Mutating a nanobody against a peptidase A2 domain

The starting design is a nanobody set against a peptidase A2 domain-containing protein from the Patescibacteria group.

Target: MPVTFPFKKEKSAIFGVIQRPIAEVLFQHTEKDLWQPITMLVDTGADYTLLPKFLASVLGVKLVKEVRVIVTKGVGGQSRVFLLKKAVRVKIGDFTRQIPVGFLDNNFIPPLLGRQAFLETFKVTFDRFTVTFE

Starting binder: QVQLQESGGGLVQPGGSLRLSCAASGFTSRYALMSWVRQAPGEGREWVSDILVLDGYTYYADSVKGRFTIARDNVKNTLYLLMDSLKSDDTAVYYCARFDPDDGFFTSTEYWGQGTQVTVSS

Numbering runs sequentially along each chain, not by an antibody scheme. The binder's three loops, CDR1 to CDR3, gather around the target helix bearing Phe54 and Val58. CDR3 also reaches the target loop at Phe108 and the strands around Thr39. All structures and binding outcomes here are computed, not measured. Each step mutates the parent sequence, the best design so far.

Step 1. Problem: Binder Ser108, in CDR3, has no steady target contact. Is binding impaired by S108L? Solution: Not at all; predicted binding is enhanced, and the mutation is kept. Leucine packs against target Phe54 and Phe108, probably burying their oily rings, although binder Asp50 loses its salt bridge to target Lys53.

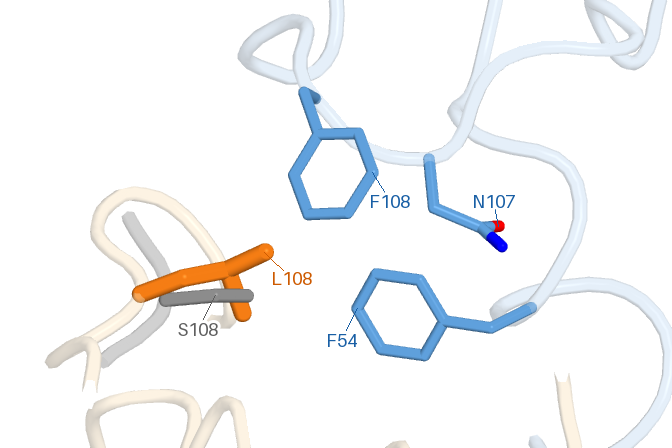
S108L beside target Phe54, Asn107 and Phe108, with the old side chain gray, the new orange and target residues blue. Each close-up shows one of several predicted models, with close polar atoms joined by dashes; a bond that most other predictions lack is treated as absent in the text.

Step 2. Problem: Binder Phe99 and Leu108 both touch target Phe108, and the leucine also meets Phe54. Would swapping in F99R/L108Y be an upgrade? Solution: No, a predicted downgrade. Arginine still reaches target Phe108, but tyrosine only grazes it. Charge or extra bulk may suit this nonpolar patch poorly.

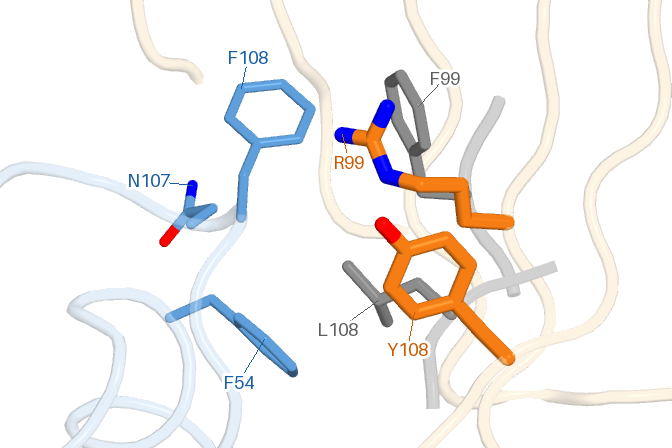
F99R/L108Y beside target Phe54, Asn107 and Phe108.

Step 3. Problem: Binder Tyr59, in CDR2, lies against target Lys53 and Leu63, while CDR3's Phe106 nestles among target Lys8, Ile22, Thr39, Met40, Leu41 and Pro110. Should Y59I/F106S be considered a downgrade? Solution: Yes, a computed downgrade. Isoleucine meets target Lys53 and Asp105. Serine hydrogen-bonds to Lys8 and touches Thr39 but vacates most of the pocket, a plausible cost.

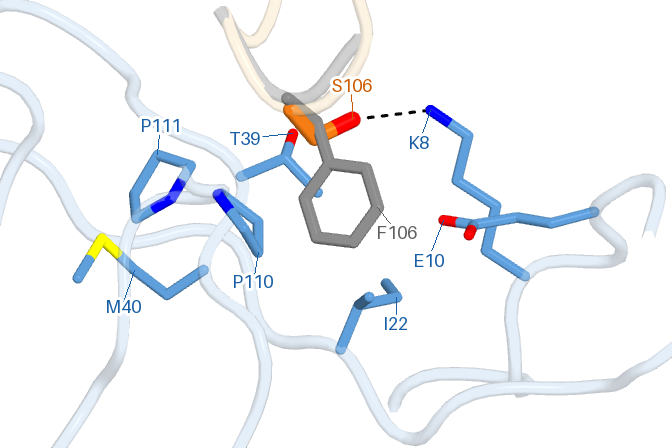
F106S with target residues including Lys8, Ile22 and Thr39.

Step 4. Problem: Binder Thr58, in CDR2, makes no lasting target contact. Does T58I make this a better binder? Solution: No, predicted binding is about the same, and the parent sequence stays. Isoleucine also stays off the target, which probably explains the tie.

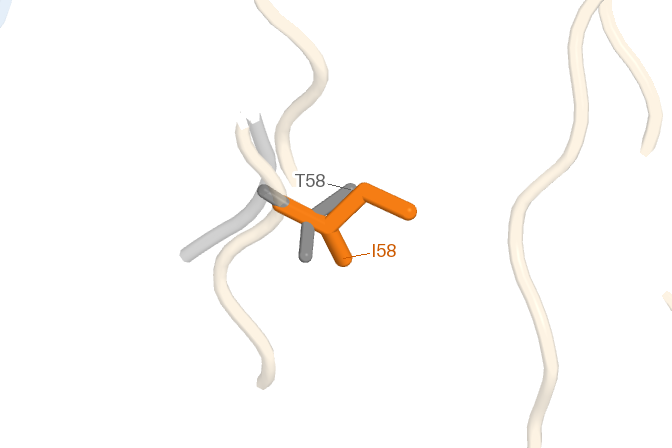
T58I, with no target residue close enough to draw.

Step 5. Problem: Binder Asp50, in CDR2, hydrogen-bonds to target Asn107, and binder Phe106 fills its pocket. Could D50N/F106H cost some grip? Solution: Yes, the modelled grip loosens greatly. No reliable pose emerges, so contacts cannot explain the loss.

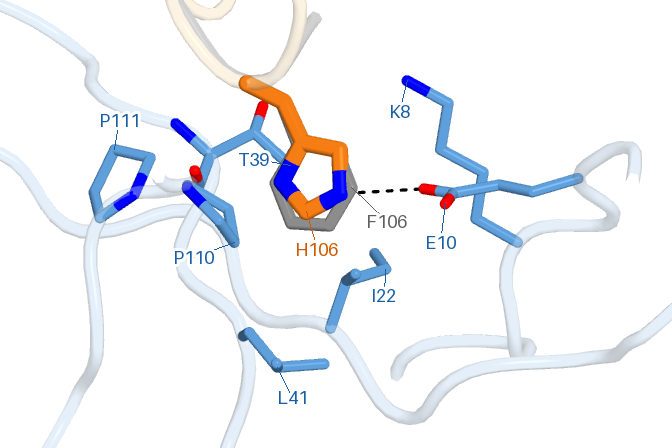
F106H near target Lys8, Ile22 and Leu41.

Step 6. Problem: Binder Tyr57, in CDR2, brushes target Ser57, Leu63 and Val64, while binder Phe106 occupies the pocket. Is binding impaired by Y57S/F106Y? Solution: No, it is predicted to improve, and both mutations carry forward. Tyr106 retains the ring's contacts and adds a hydrogen bond to target Glu10; the new serine just skims target Ser57. Either the added bond or the trimmed bulk could help.

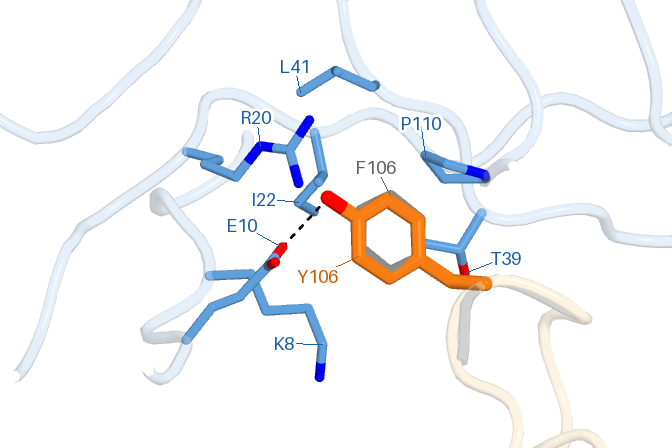
F106Y near target Lys8, Glu10 and Ile22.

Step 7. Problem: In CDR3, Phe99 rests on target Phe108 and Thr107 grazes target Lys8. Suppose we swap in F99L/T107E: is that an upgrade? Solution: No, a modelled downgrade. Leu99 keeps the Phe108 contact, but binder Leu108 loses it. Glu107 lies against target Lys8 yet approaches Glu10, so repulsion may contribute.

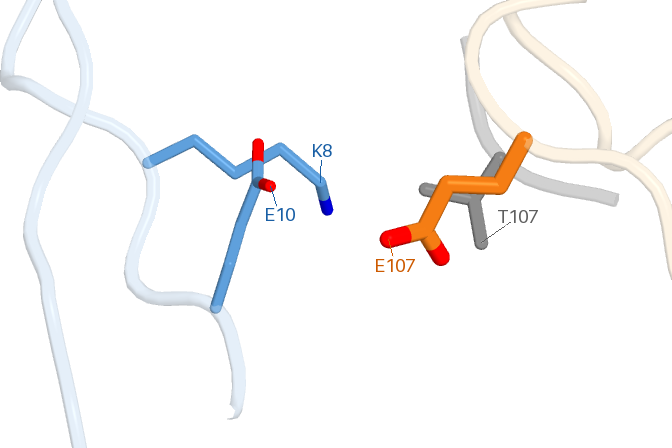
T107E beside target Lys8 and Glu10.

Step 8. Problem: Binder Tyr106 bonds to target Glu10 from the pocket, and binder Leu108 touches target Phe108. Is Y106F/L108S a downgrade from the parent sequence? Solution: Yes, a large predicted one. Phenylalanine fills the pocket without the Glu10 bond, and serine gives up the leucine's packing. Either loss could matter.

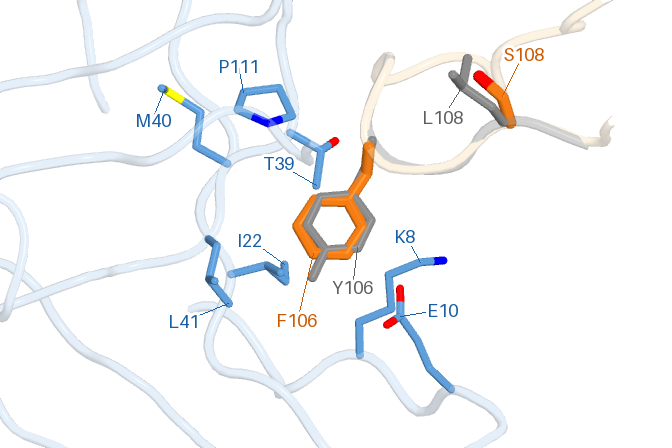
Y106F/L108S with target Lys8, Glu10 and Thr39 among the residues drawn.

Step 9. Problem: CDR2's Leu54 leans on target Val58, and CDR3's Phe99 on target Phe108. Does L54V/F99V make a better binder? Solution: No, a far worse one in the prediction. The pose shifts, Val54 loses contact, and Val99 meets target Phe54 instead. The shorter side chains seem unable to reach the old partners.

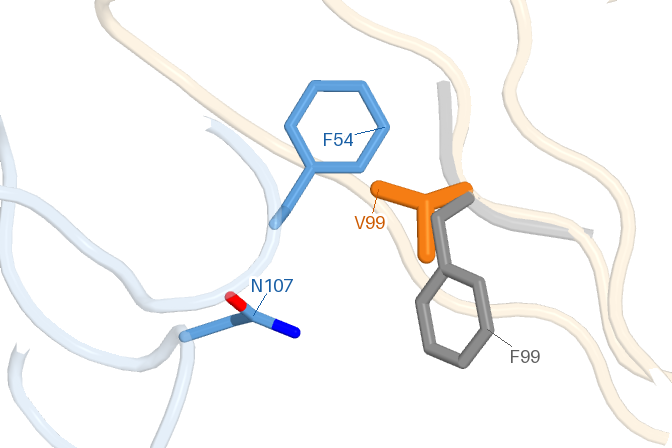
F99V near target Phe54 and Asn107, with the old binder laid onto the new pose.

Step 10. Problem: Binder Thr107 only brushes target Lys8. Could T107G cost the binder some grip? Solution: Yes, the predicted grip loosens sharply. Glycine makes no steady contact, and binder Asp55 loses its hydrogen bond to target Ser57. So little is lost locally that a floppier CDR3 is a plausible cause.

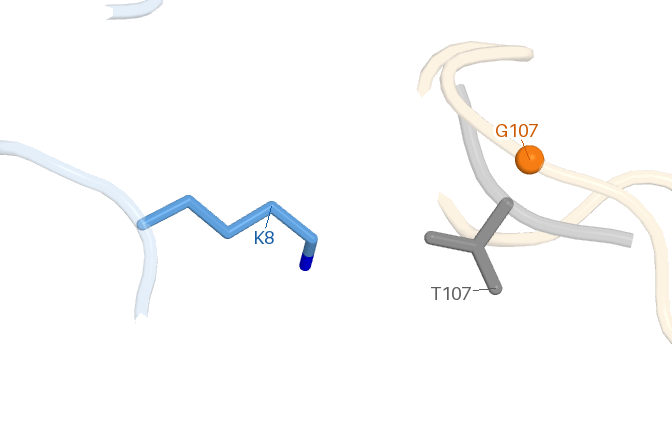
T107G beside target Lys8.

Step 11. Problem: Binder Gly104, in CDR3, hydrogen-bonds backbone to backbone with target Thr39. Is binding impaired by G104Y? Solution: Yes, predicted binding suffers. Tyrosine keeps that bond and adds packing against target Glu24, Pro37, Ile38 and Thr39. These contacts do not explain the decline; perhaps the loop's shape favors glycine.

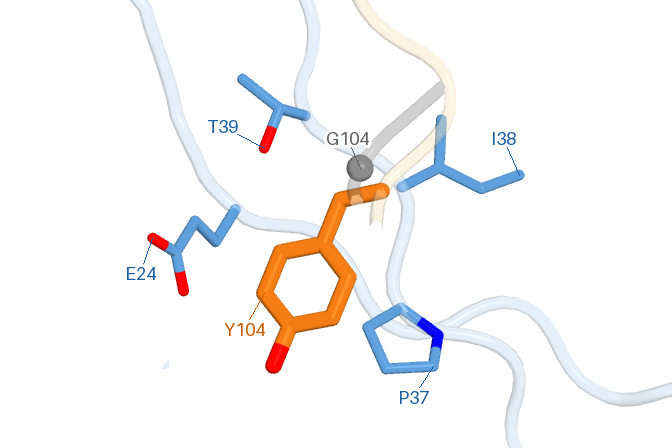
G104Y beside target Glu24, Pro37, Ile38 and Thr39.

Step 12. Problem: CDR1's Tyr31 sits against target Val58, and binder Phe99 against target Phe108. Would Y31Q/F99I be an upgrade? Solution: No, a steep computed downgrade. Glutamine just reaches target Phe54, and isoleucine trades Phe108 for Phe54. Binder Leu54 and Leu108 also lose their partners, suggesting that Val58 and Phe108 on the target are left poorly covered.

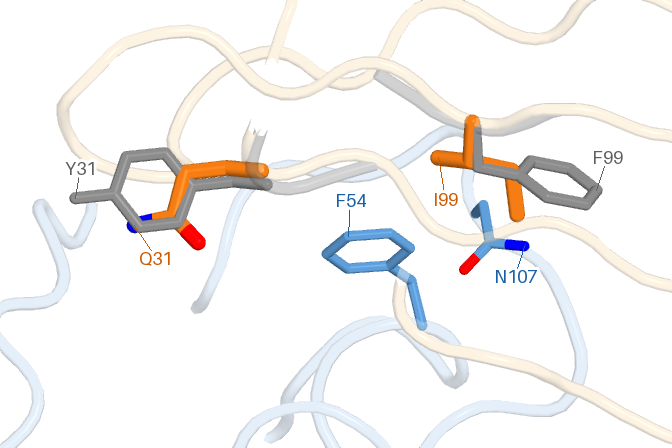
Y31Q/F99I near target Phe54 and Asn107, with the old binder laid onto the new pose.

Step 13. Problem: Binder Tyr59 touches target Lys53, and binder Tyr106 spans the pocket. Should Y59E/Y106T count as a downgrade? Solution: Yes, a large one as modelled. Glutamate forms a salt bridge with Lys53, while threonine only hydrogen-bonds to the backbone of target Thr39. New polar contacts apparently cannot replace the ring's packing.

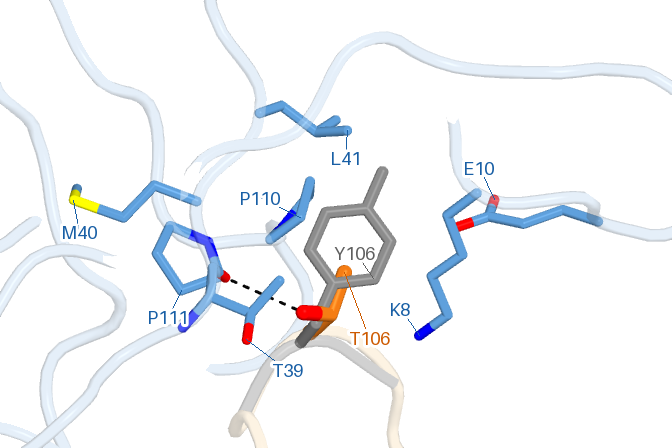
Y106T near target Glu10, Thr39 and Leu41.

Step 14. Problem: Binder Leu54 meets target Val58, and binder Tyr106 holds the pocket. Does L54E/Y106L make a better binder? Solution: No, it is predicted to be worse. Glutamate finds no steady partner. Leucine keeps target Lys8, Ile22, Thr39 and Leu41 but misses Glu10, Met40 and Pro110, so it probably replaces the ring only in part.

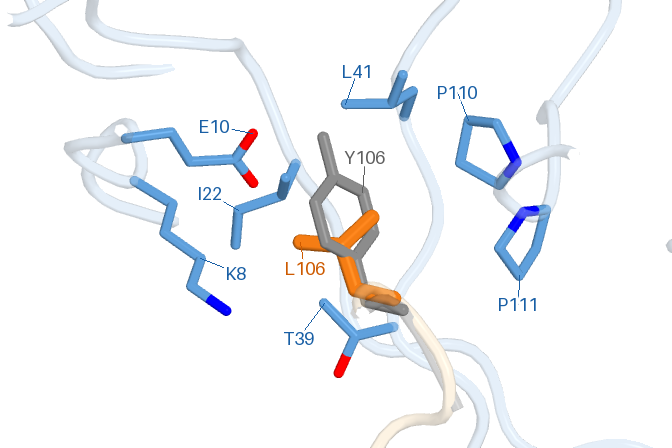
Y106L near target Lys8, Ile22, Thr39 and Leu41.

Step 15. Problem: Binder Tyr106 sits in the pocket, and binder Leu108 on target Phe108. Could Y106V/L108R weaken the grip? Solution: Yes, the computed grip is far looser. The pose is too uncertain to read contacts from, though an underfilled pocket and a charge on the aromatic patch are both suspects.

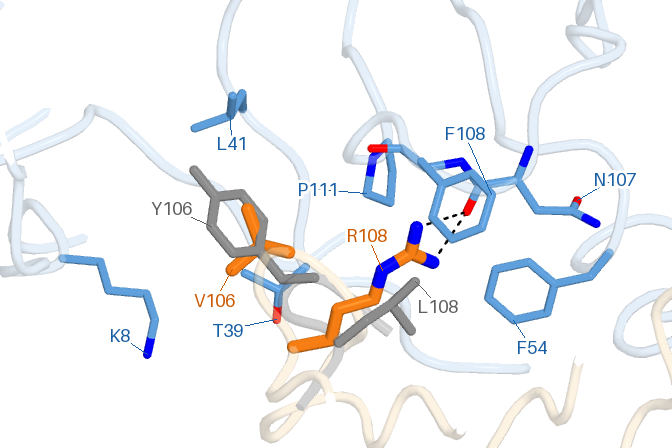
Y106V/L108R near target Thr39, Phe54 and Phe108.

Step 16. Problem: CDR1's Ala32 has no steady target contact, while binder Tyr106 fills the pocket and bonds to target Glu10. Is binding impaired by A32G/Y106F? Solution: Not at all; predicted binding is enhanced, and this becomes the parent sequence. Phenylalanine keeps every pocket contact except Glu10, and glycine stays off the target. Binder Asp50 gains target Phe108, and binder Tyr59 gains target Phe54, perhaps through a subtle resettling. The Glu10 bond thus looks dispensable, which points to L108S as the likelier cost in step 8.

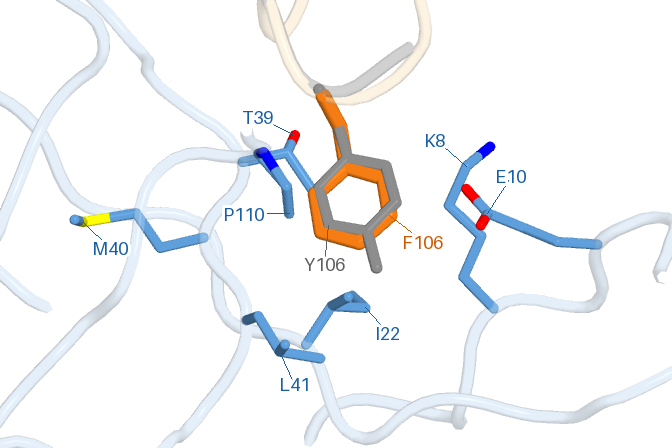
Y106F near target Glu10, Ile22, Met40 and Pro110.

Step 17. Problem: Binder Asp55, in CDR2, hydrogen-bonds to target Ser57. Would swapping in D55H be an upgrade? Solution: No, a large predicted downgrade. Histidine touches that serine without bonding, and binder Tyr59 loses target Phe54. A compact carboxylate probably suits the serine better than a ring does.

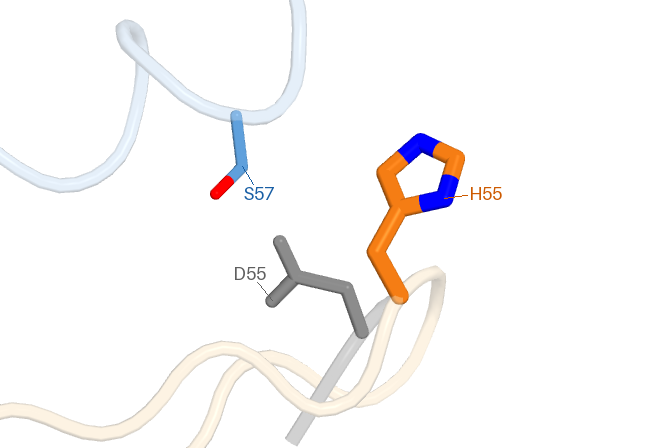
D55H beside target Ser57.

The best design comes from step 16. It differs from the start by A32G/Y57S/S108L and is predicted to bind far better, with a confidently modelled interface.

Final binder: QVQLQESGGGLVQPGGSLRLSCAASGFTSRYGLMSWVRQAPGEGREWVSDILVLDGSTYYADSVKGRFTIARDNVKNTLYLLMDSLKSDDTAVYYCARFDPDDGFFTLTEYWGQGTQVTVSS

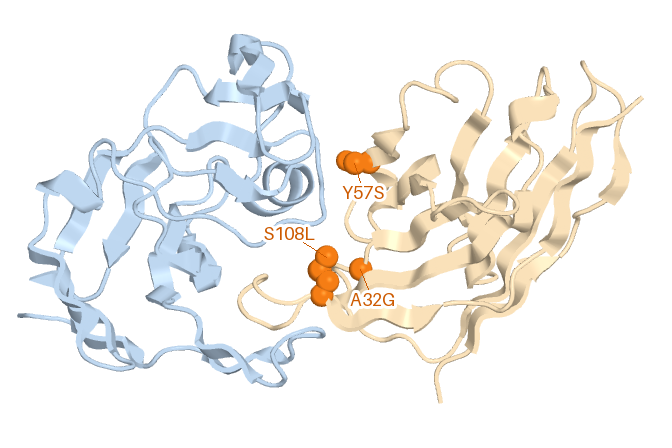
The final complex, with the target pale blue, the binder pale orange and side chains that differ from the start as orange spheres.

What does this target want? The predictions favor phenylalanine or tyrosine at binder position 106, filling the pocket around target Ile22, Thr39 and Leu41. They also favor binder Leu108 and Phe99 on the patch formed by target Phe54 and Phe108, and binder Tyr31 and Leu54 against target Val58. Among these, only Leu108 is supported by a single mutation; the rest are inferred from pairs.

Single mutations also argue for keeping binder Asp55, which bonds to target Ser57, along with Gly104 and Thr107, which may preserve the shape of CDR3. Small residues at binder positions 32 and 57 accompany gains, though neither is tested alone. The predictions disfavor smaller side chains in the pocket, arginine on the aromatic patch, and trading nonpolar packing for new salt bridges.